The target is the NIF system FeS cluster assembly NifU N-terminal domain-containing protein from Mycoplasma amphoriforme.

Target sequence: MDNFDFYLKIKDHQIIDIKYCGEGCVISISANEILCENILEKSQTKAIKIFENFLQLVTTGKPILKSALPEIFFVFDKLYLQPGRINCASLATNSLLKFLESHS

Starting minibinder sequence: DLEELLELLARARRRRRRRERAEILRRIIEIFFENNEADIRVRFGEEEAAELLEAARRRGDEVYRLRV

Predicted complex (target, then binder):
Amino acid sequence: MDNFDFYLKIKDHQIIDIKYCGEGCVISISANEILCENILEKSQTKAIKIFENFLQLVTTGKPILKSALPEIFFVFDKLYLQPGRINCASLATNSLLKFLESHS
Amino acid sequence: DLEELLELLARARRRRRRRERAEILRRIIEIFFENNEADIRVRFGEEEAAELLEAARRRGDEVYRLRV
Repeated sequence: MDNFDFYLKIKDHQIIDIKYCGEGCVISISANEILCENILEKSQTKAIKIFENFLQLVTTGKPILKSALPEIFFVFDKLYLQPGRINCASLATNSLLKFLESHS
Repeated sequence: DLEELLELLARARRRRRRRERAEILRRIIEIFFENNEADIRVRFGEEEAAELLEAARRRGDEVYRLRV
């Protein structure tokens, strides 16, 4: 069972720091690493767009808008072929998206 | 091999080597998809999270905690 805590510092609608800790599988850890690296110092609006595009990528194999999603995320572009893994890869993204939408 | 890459990832995070982290992450995911490996469970991020919390405490910064 994957268990994580995320810690965010937000200032002027920008994510100025983000870290996580916990326990999970390789896919969830890799997704968490890529998420934190690529939303750091982004506005909440840009982070939300990244989350939405990543969720589309892991469920369908394509983002909504390719230019909105940093290239490293595309290492997951075949994950949709393994439906049992999609929840694992999207767990943190879904939670972070809901959080930022409620605090923007 | 996968466990070694996860250890290298942890070290690269601590040394702030961004390109090395990206290369390690690509390699980890490639191995996962090539081998259809059973999940290896790992504990990750404790030191970095503690550093964020301690720095925020010292500065009086607000930190949002999200249980996932």

Every structure here is predicted, and every binding outcome is computed from the modelled interface rather than measured.

## Variant 1: R67Q

In the binder's terminal strand, R67 forms a salt bridge with target D5. What happens when R67Q removes the charge?

Prediction: The variant is expected to bind about as well as the start, which remains the best design so far. Q67 only grazes target N3, F4 and D5, suggesting that the salt bridge contributes little.

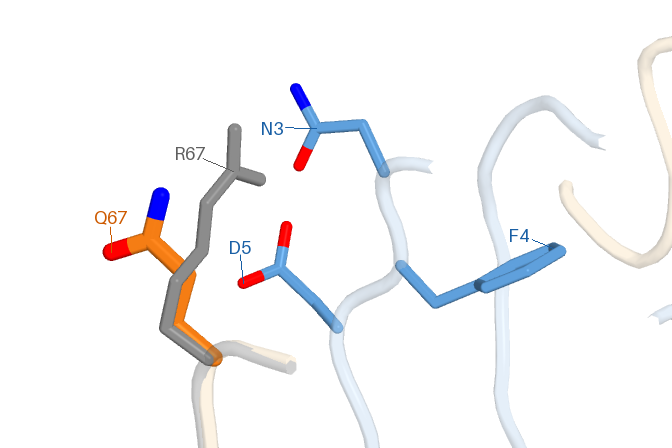
R67Q beside target N3, F4 and D5, with the old side chain gray, the new one orange and target residues blue. Dashes in these pictures mark polar contacts in a single prediction; the text counts only contacts that most of the models share.

## Variant 2: I29L and L52A

Binder I29, in helix 2, rests against target S30, V75 and F76. L52, in helix 3, meets target Y7, K9, D17, I18 and K19. How do I29L and L52A fare together?

Prediction: The pair is predicted to bind worse and is dropped. L29 loses target S30, and A52 reaches only K19. Reduced packing is a plausible cause, though neither substitution is tested alone.

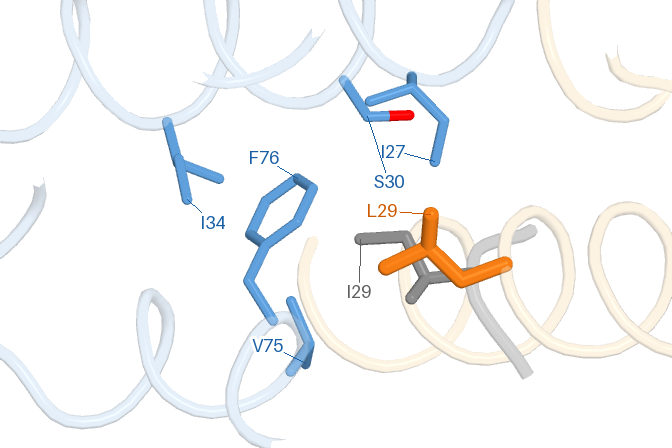
I29L with target I27, S30, I34, V75 and F76.

## Variant 3: R13S and L66I

Binder R13, in helix 1, forms a salt bridge with target E33. Strand residue L66 pairs with the backbone of target F6 and touches S95, L96 and F99. What follows from R13S with L66I?

Prediction: Computed binding is about the same, so neither is kept. S13 hydrogen-bonds to target E33, perhaps standing in for the salt bridge, while I66 retains leucine's contacts and adds target L8.

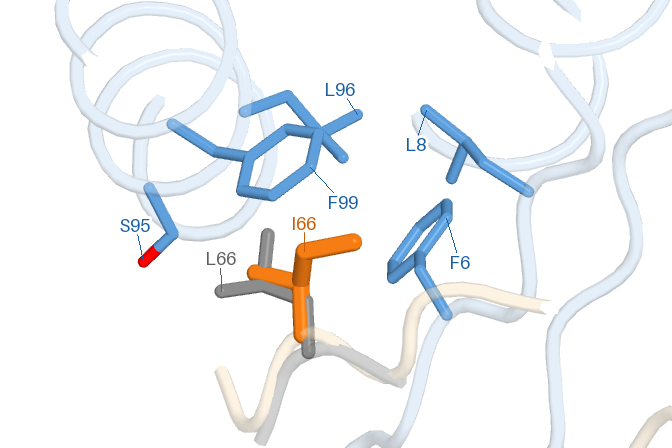
L66I with target F6, L8, S95, L96 and F99.

## Variant 4: F32S and L66W

Binder F32, in helix 2, lies against target I27 and R85, while L66 meets target F6, S95, L96 and F99. What if F32S removes one aromatic side chain and L66W adds another?

Prediction: The calculation has no clear preference, and the start stands. S32 only brushes target V26. W66 keeps target F6 and F99, loses L96 and hydrogen-bonds to S95. Binder F33 and A38 now reach target I27, which may offset the missing ring.

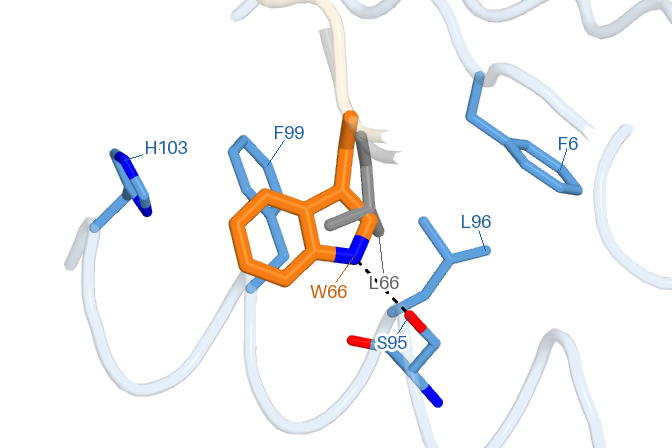
L66W with target F6, S95, L96, F99 and H103.

## Variant 5: R41T

Binder loop residue R41 hydrogen-bonds to the backbone of target M1 and forms salt bridges with D2 and E23. How does the short, neutral side chain of R41T compare?

Prediction: Expected binding hardly moves, and the substitution is not kept. T41 touches only target E23, so the charge pairs here appear dispensable.

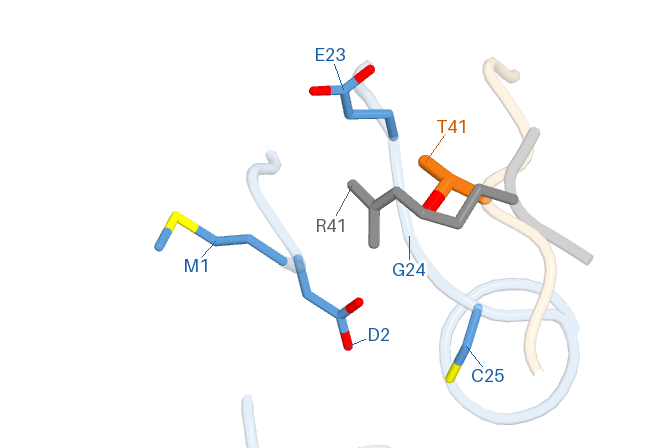
R41T with target M1, D2, E23, G24 and C25.

## Variant 6: R26L and E46F

Binder R26 leans on target I72 and V75, and binder E46 on target C21. What comes of making both hydrophobic with R26L and E46F?

Prediction: The variant is predicted to bind much like the start and is set aside. L26 covers the same residues as arginine, and F46 adds target G22. Losses elsewhere, including the salt bridge from binder R43 to target E23, may cancel any gain.

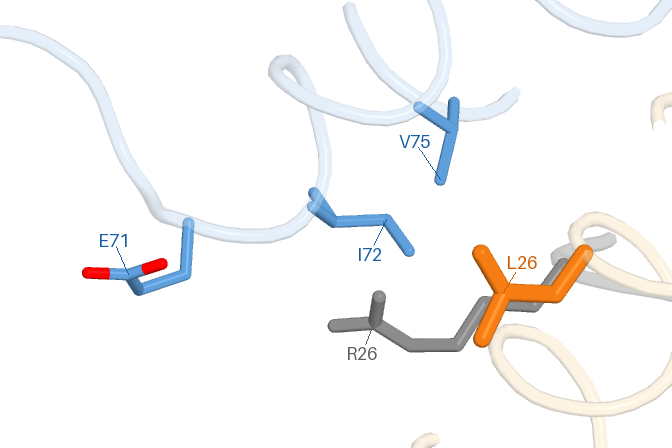
R26L with target E71, I72 and V75.

## Variant 7: A22R and F44W

Binder A22, in helix 2, scarcely reaches target I72. Loop residue F44 sits against target Y20, I29 and E33 and pairs with the backbone of G22. What do A22R and F44W do?

Prediction: This variant is predicted to bind better and becomes the best design so far. R22 forms a salt bridge with target E37. W44 keeps the backbone pairing and hydrogen-bonds to target Y20 and E33. Tryptophan offers a ring NH that phenylalanine lacks, which probably suits this partly polar site, but either substitution could supply the gain.

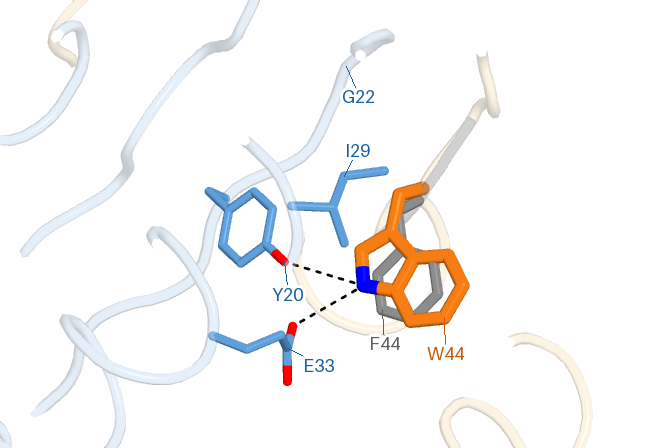
F44W with target Y20, G22, I29 and E33.

## Variant 8: L25V and Y64E

Binder L25, in helix 2, touches target S30 and E33. Strand residue Y64 pairs with the backbone of target L8 and contacts I10, F99 and H103. How do the smaller side chains of L25V and Y64E fare?

Prediction: The calculation favors the pair, and both are carried forward. V25 meets target S30 and I34, while E64 retains only L8 and F99. Elsewhere, binder L6 gains target V26 and binder F32 gains target Q82. The helices may settle more snugly, though the contacts give no clear explanation.

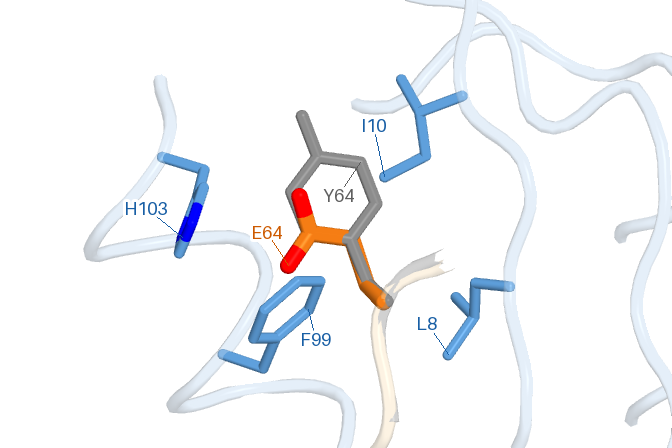
Y64E with target L8, I10, F99 and H103.

## Variant 9: L52F

Binder L52 now rests on target D17, I18 and K19. Does the ring introduced by L52F make a difference?

Prediction: Modelled binding is essentially unchanged, so leucine stays. F52 picks up target Y7 and K9 but gives up I18, apparently an even trade.

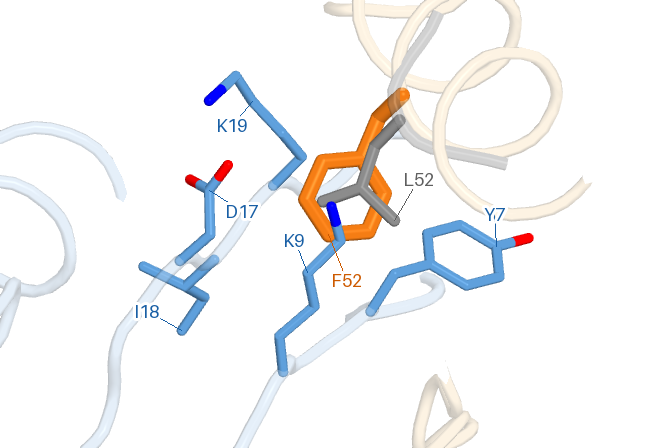
L52F with target Y7, K9, D17, I18 and K19.

## Variant 10: V42A and L66I

Binder V42 makes a backbone hydrogen bond with target G24. L66 makes one with target F6, alongside S95, L96 and F99. What is the effect of V42A with L66I?

Prediction: The variant is expected to bind about as well as the best design so far and is not adopted. Both backbone bonds survive, and I66 adds target L8. Position 42 seems to work mainly through its backbone.

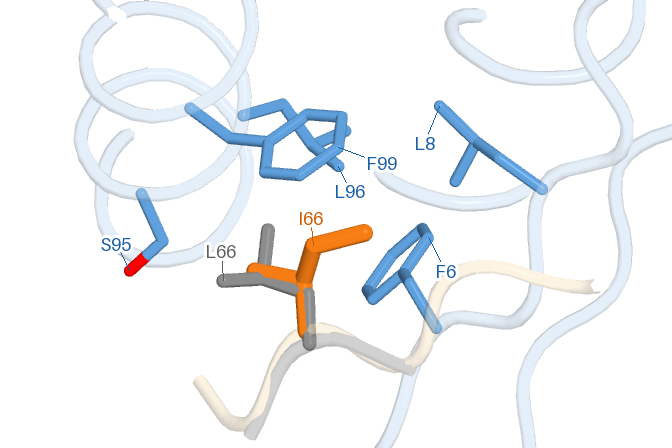
L66I with target F6, L8, S95, L96 and F99.

## Variant 11: G45F

Binder G45, in the loop beside W44, makes only glancing contact with target Y20 and C21. What happens when G45F gives it a large side chain?

Prediction: A weaker binder is expected, and glycine stays. F45 merely skims target C21, while binder L6 loses target V26 and binder R18 loses its salt bridge to target E37. Glycine permits backbone shapes that other residues resist, so replacing it may strain the loop and shift the helices.

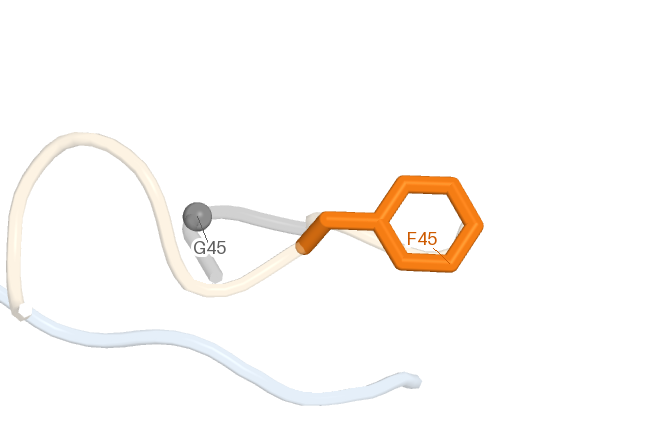
G45F, with the old binder laid onto the new pose and no target residue close enough to draw.

## Variant 12: I29M

Binder I29 contacts target S30, V75 and F76. How does the longer, unbranched side chain of I29M fare?

Prediction: I29M is favored by the calculation and joins the best design so far. M29 keeps target V75 and F76 but loses S30, and binder L9 gains target E33. Flexible methionine may fit this hydrophobic patch more comfortably. Leucine touches the same pair in variant 2, so the contacts alone do not explain the gain.

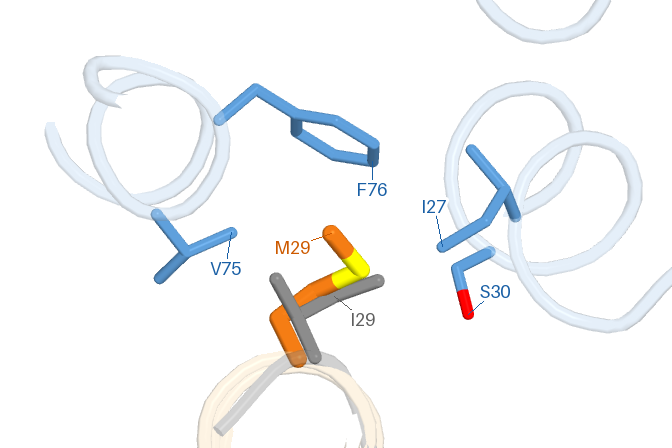
I29M with target I27, S30, V75 and F76.

## Variant 13: W44M and L52K

Binder W44 hydrogen-bonds to target Y20 and E33, lies against I29 and pairs with G22. Binder L52 covers target D17, I18 and K19. What do W44M and L52K bring?

Prediction: The variant is predicted to bind far worse and is discarded. M44 still meets target Y20, I29 and G22 but lacks the side-chain hydrogen bonds, and K52 finds no lasting partner. Either loss, or both, could account for the drop.

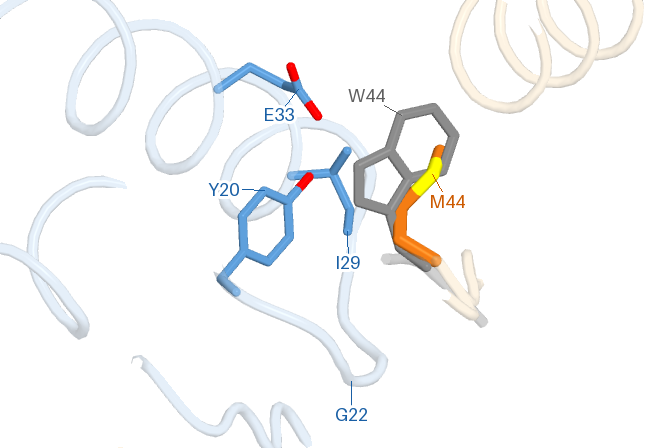
W44M with target Y20, G22, I29 and E33.

## Variant 14: R13S and R41H

Binder R13 forms a salt bridge with target E33. R41 forms one with target D2 and also contacts M1 and G24. What if R13S and R41H replace both arginines?

Prediction: A stronger binder is expected, and both substitutions are kept. S13 hydrogen-bonds to target E33. H41 preserves the hydrogen bond to the backbone of target M1 and nestles against M1, E23 and G24. Compact polar groups may fit these sites better. R13S also appears in the neutral variant 3, but its companion and background differ, so the credit cannot be assigned.

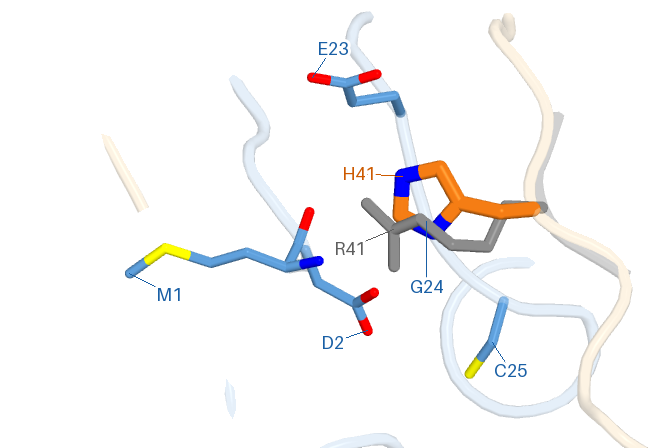
R41H with target M1, D2, E23, G24 and C25.

## Variant 15: L53Y and E64V

Binder L53, in helix 3, touches target Y7. E64 pairs with the backbone of target L8 and meets F99. How does L53Y with E64V compare?

Prediction: The calculation disfavors this pair, and it is dropped. Y53 and V64 have the same partners as their predecessors, leaving the decline unexplained by the contacts.

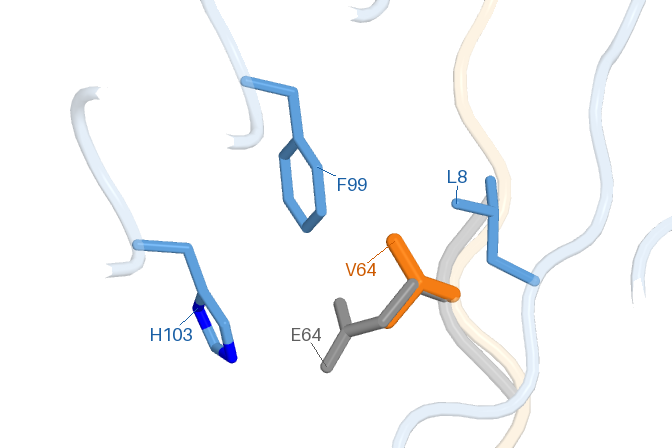
E64V with target L8, F99 and H103.

## Variant 16: L52F and L66V

Binder L52 lies over target D17, I18 and K19, and binder L66 meets target F6, S95, L96 and F99. What results from enlarging one with L52F and shrinking the other with L66V?

Prediction: Predicted binding stays level, and both leucines remain. F52 adds target Y7 and K9, while V66 holds all of leucine's partners. Both sites seem to accept some variation in hydrophobic shape.

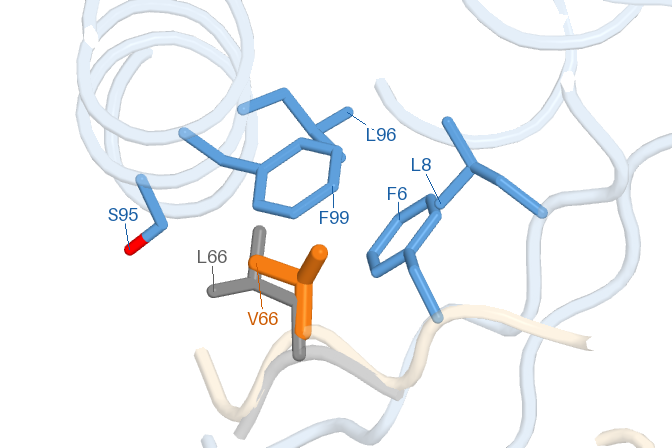
L66V with target F6, L8, S95, L96 and F99.

## Variant 17: R21I and F32W

In binder helix 2, R21 forms salt bridges with target E33 and E37, and F32 contacts target I27, L79, Q82 and R85. What do R21I and F32W change?

Prediction: The pair is neither favored nor disfavored by the calculation and is not kept. I21 loses both salt bridges, while W32 has the same neighbors as phenylalanine. Other binder residues still engage target E33 and E37, which may cushion the loss.

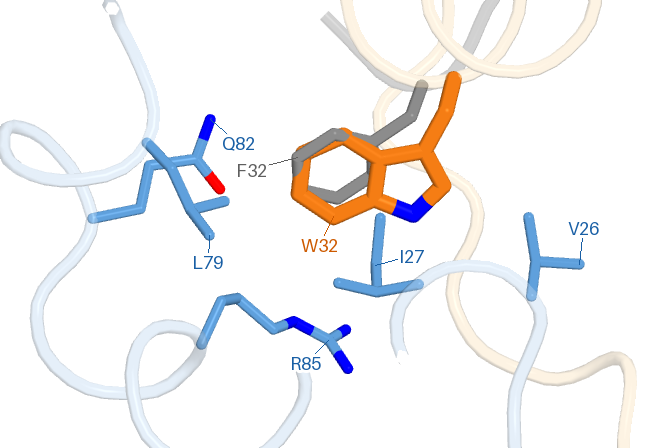
F32W with target V26, I27, L79, Q82 and R85.

## Variant 18: N36Q and L66I

Binder loop residue N36 is just within reach of target Q82 and R85, while L66 sits by target F6, S95, L96 and F99. How does N36Q fare with L66I?

Prediction: Little change in binding is expected, and neither is adopted. The longer Q36 hydrogen-bonds to target Q82, and I66 again adds target L8. The new bond may do little more than replace one to water.

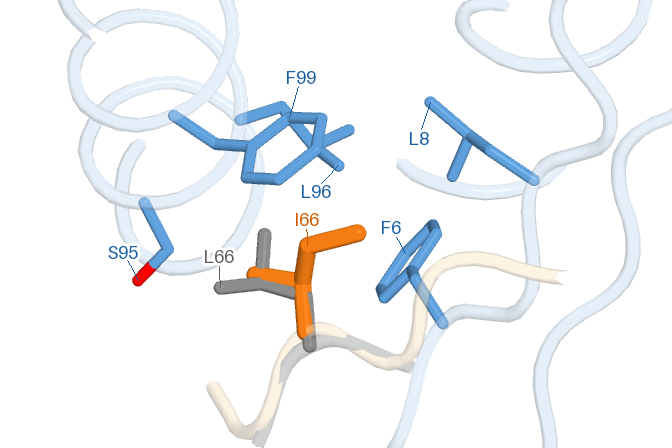
L66I with target F6, L8, S95, L96 and F99.

## Variant 19: V25R and W44Y

Binder V25 sits against target S30 and I34. W44 hydrogen-bonds to target Y20 and E33 and also meets I29 and G22. What follows from V25R with W44Y?

Prediction: This is expected to be a much weaker binder and is discarded. R25 leaves its site for target F74, V75 and a salt bridge with D77. Y44 keeps the packing and backbone pairing but loses the side-chain hydrogen bonds, and binder helix 1 shifts its contacts. Either substitution could be responsible.

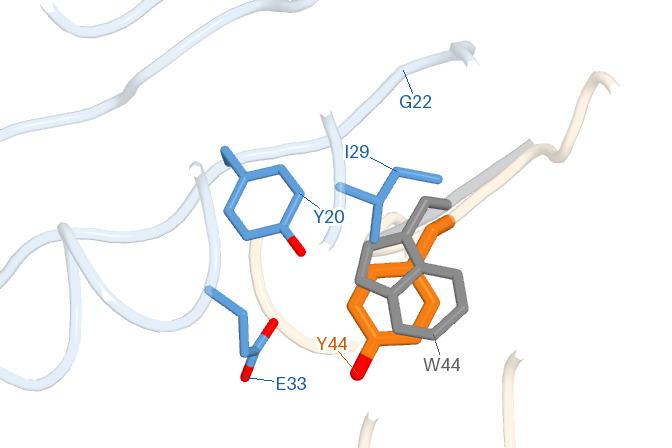
W44Y with target Y20, G22, I29 and E33.

## What the predictions favor

The overall best design is variant 14, which carries R13S, A22R, L25V, I29M, R41H, F44W and Y64E. It is predicted to bind far better than the start, and its interface is modelled with confidence.

Final sequence: DLEELLELLARASRRRRRRERREIVRRIMEIFFENNEADIHVRWGEEEAAELLEAARRRGDEVERLRV

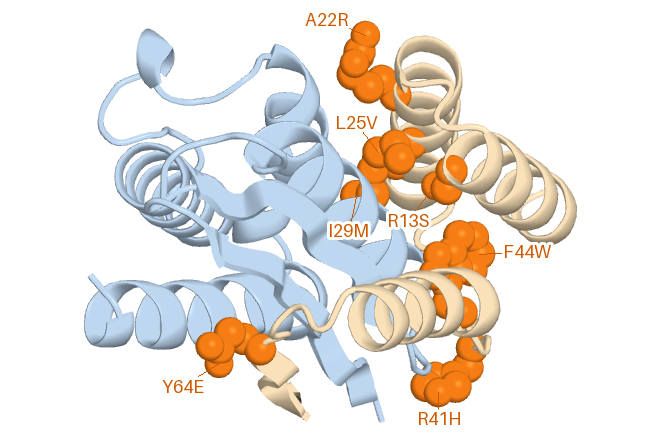
The final complex, with the target pale blue, the binder pale orange and side chains that differ from the start as orange spheres.

In the binder's loop, the predictions favor tryptophan at 44, which combines packing with hydrogen bonds to target Y20 and E33, although it is never changed alone. Glycine at 45 and histidine at 41 accompany it.

In the helices, they favor methionine at 29 against target V75 and F76. The favored combination also has compact valine at 25, serine at 13 facing target E33, and arginine at 22 facing target E37. Leucine or phenylalanine serves at 52.

The binder's strand pairs through the backbones of 64, 66 and 68 with target L8, F6 and F4. Position 66 accepts varied hydrophobic side chains, and 64 needs no ring.

The predictions argue against a bulky ring at binder position 45. On the weaker evidence of paired substitutions, they also discourage replacing W44, placing alanine or lysine at 52 or arginine at 25, and combining L53Y with E64V. An extra contact or salt bridge is not, in itself, a reliable sign of better predicted binding.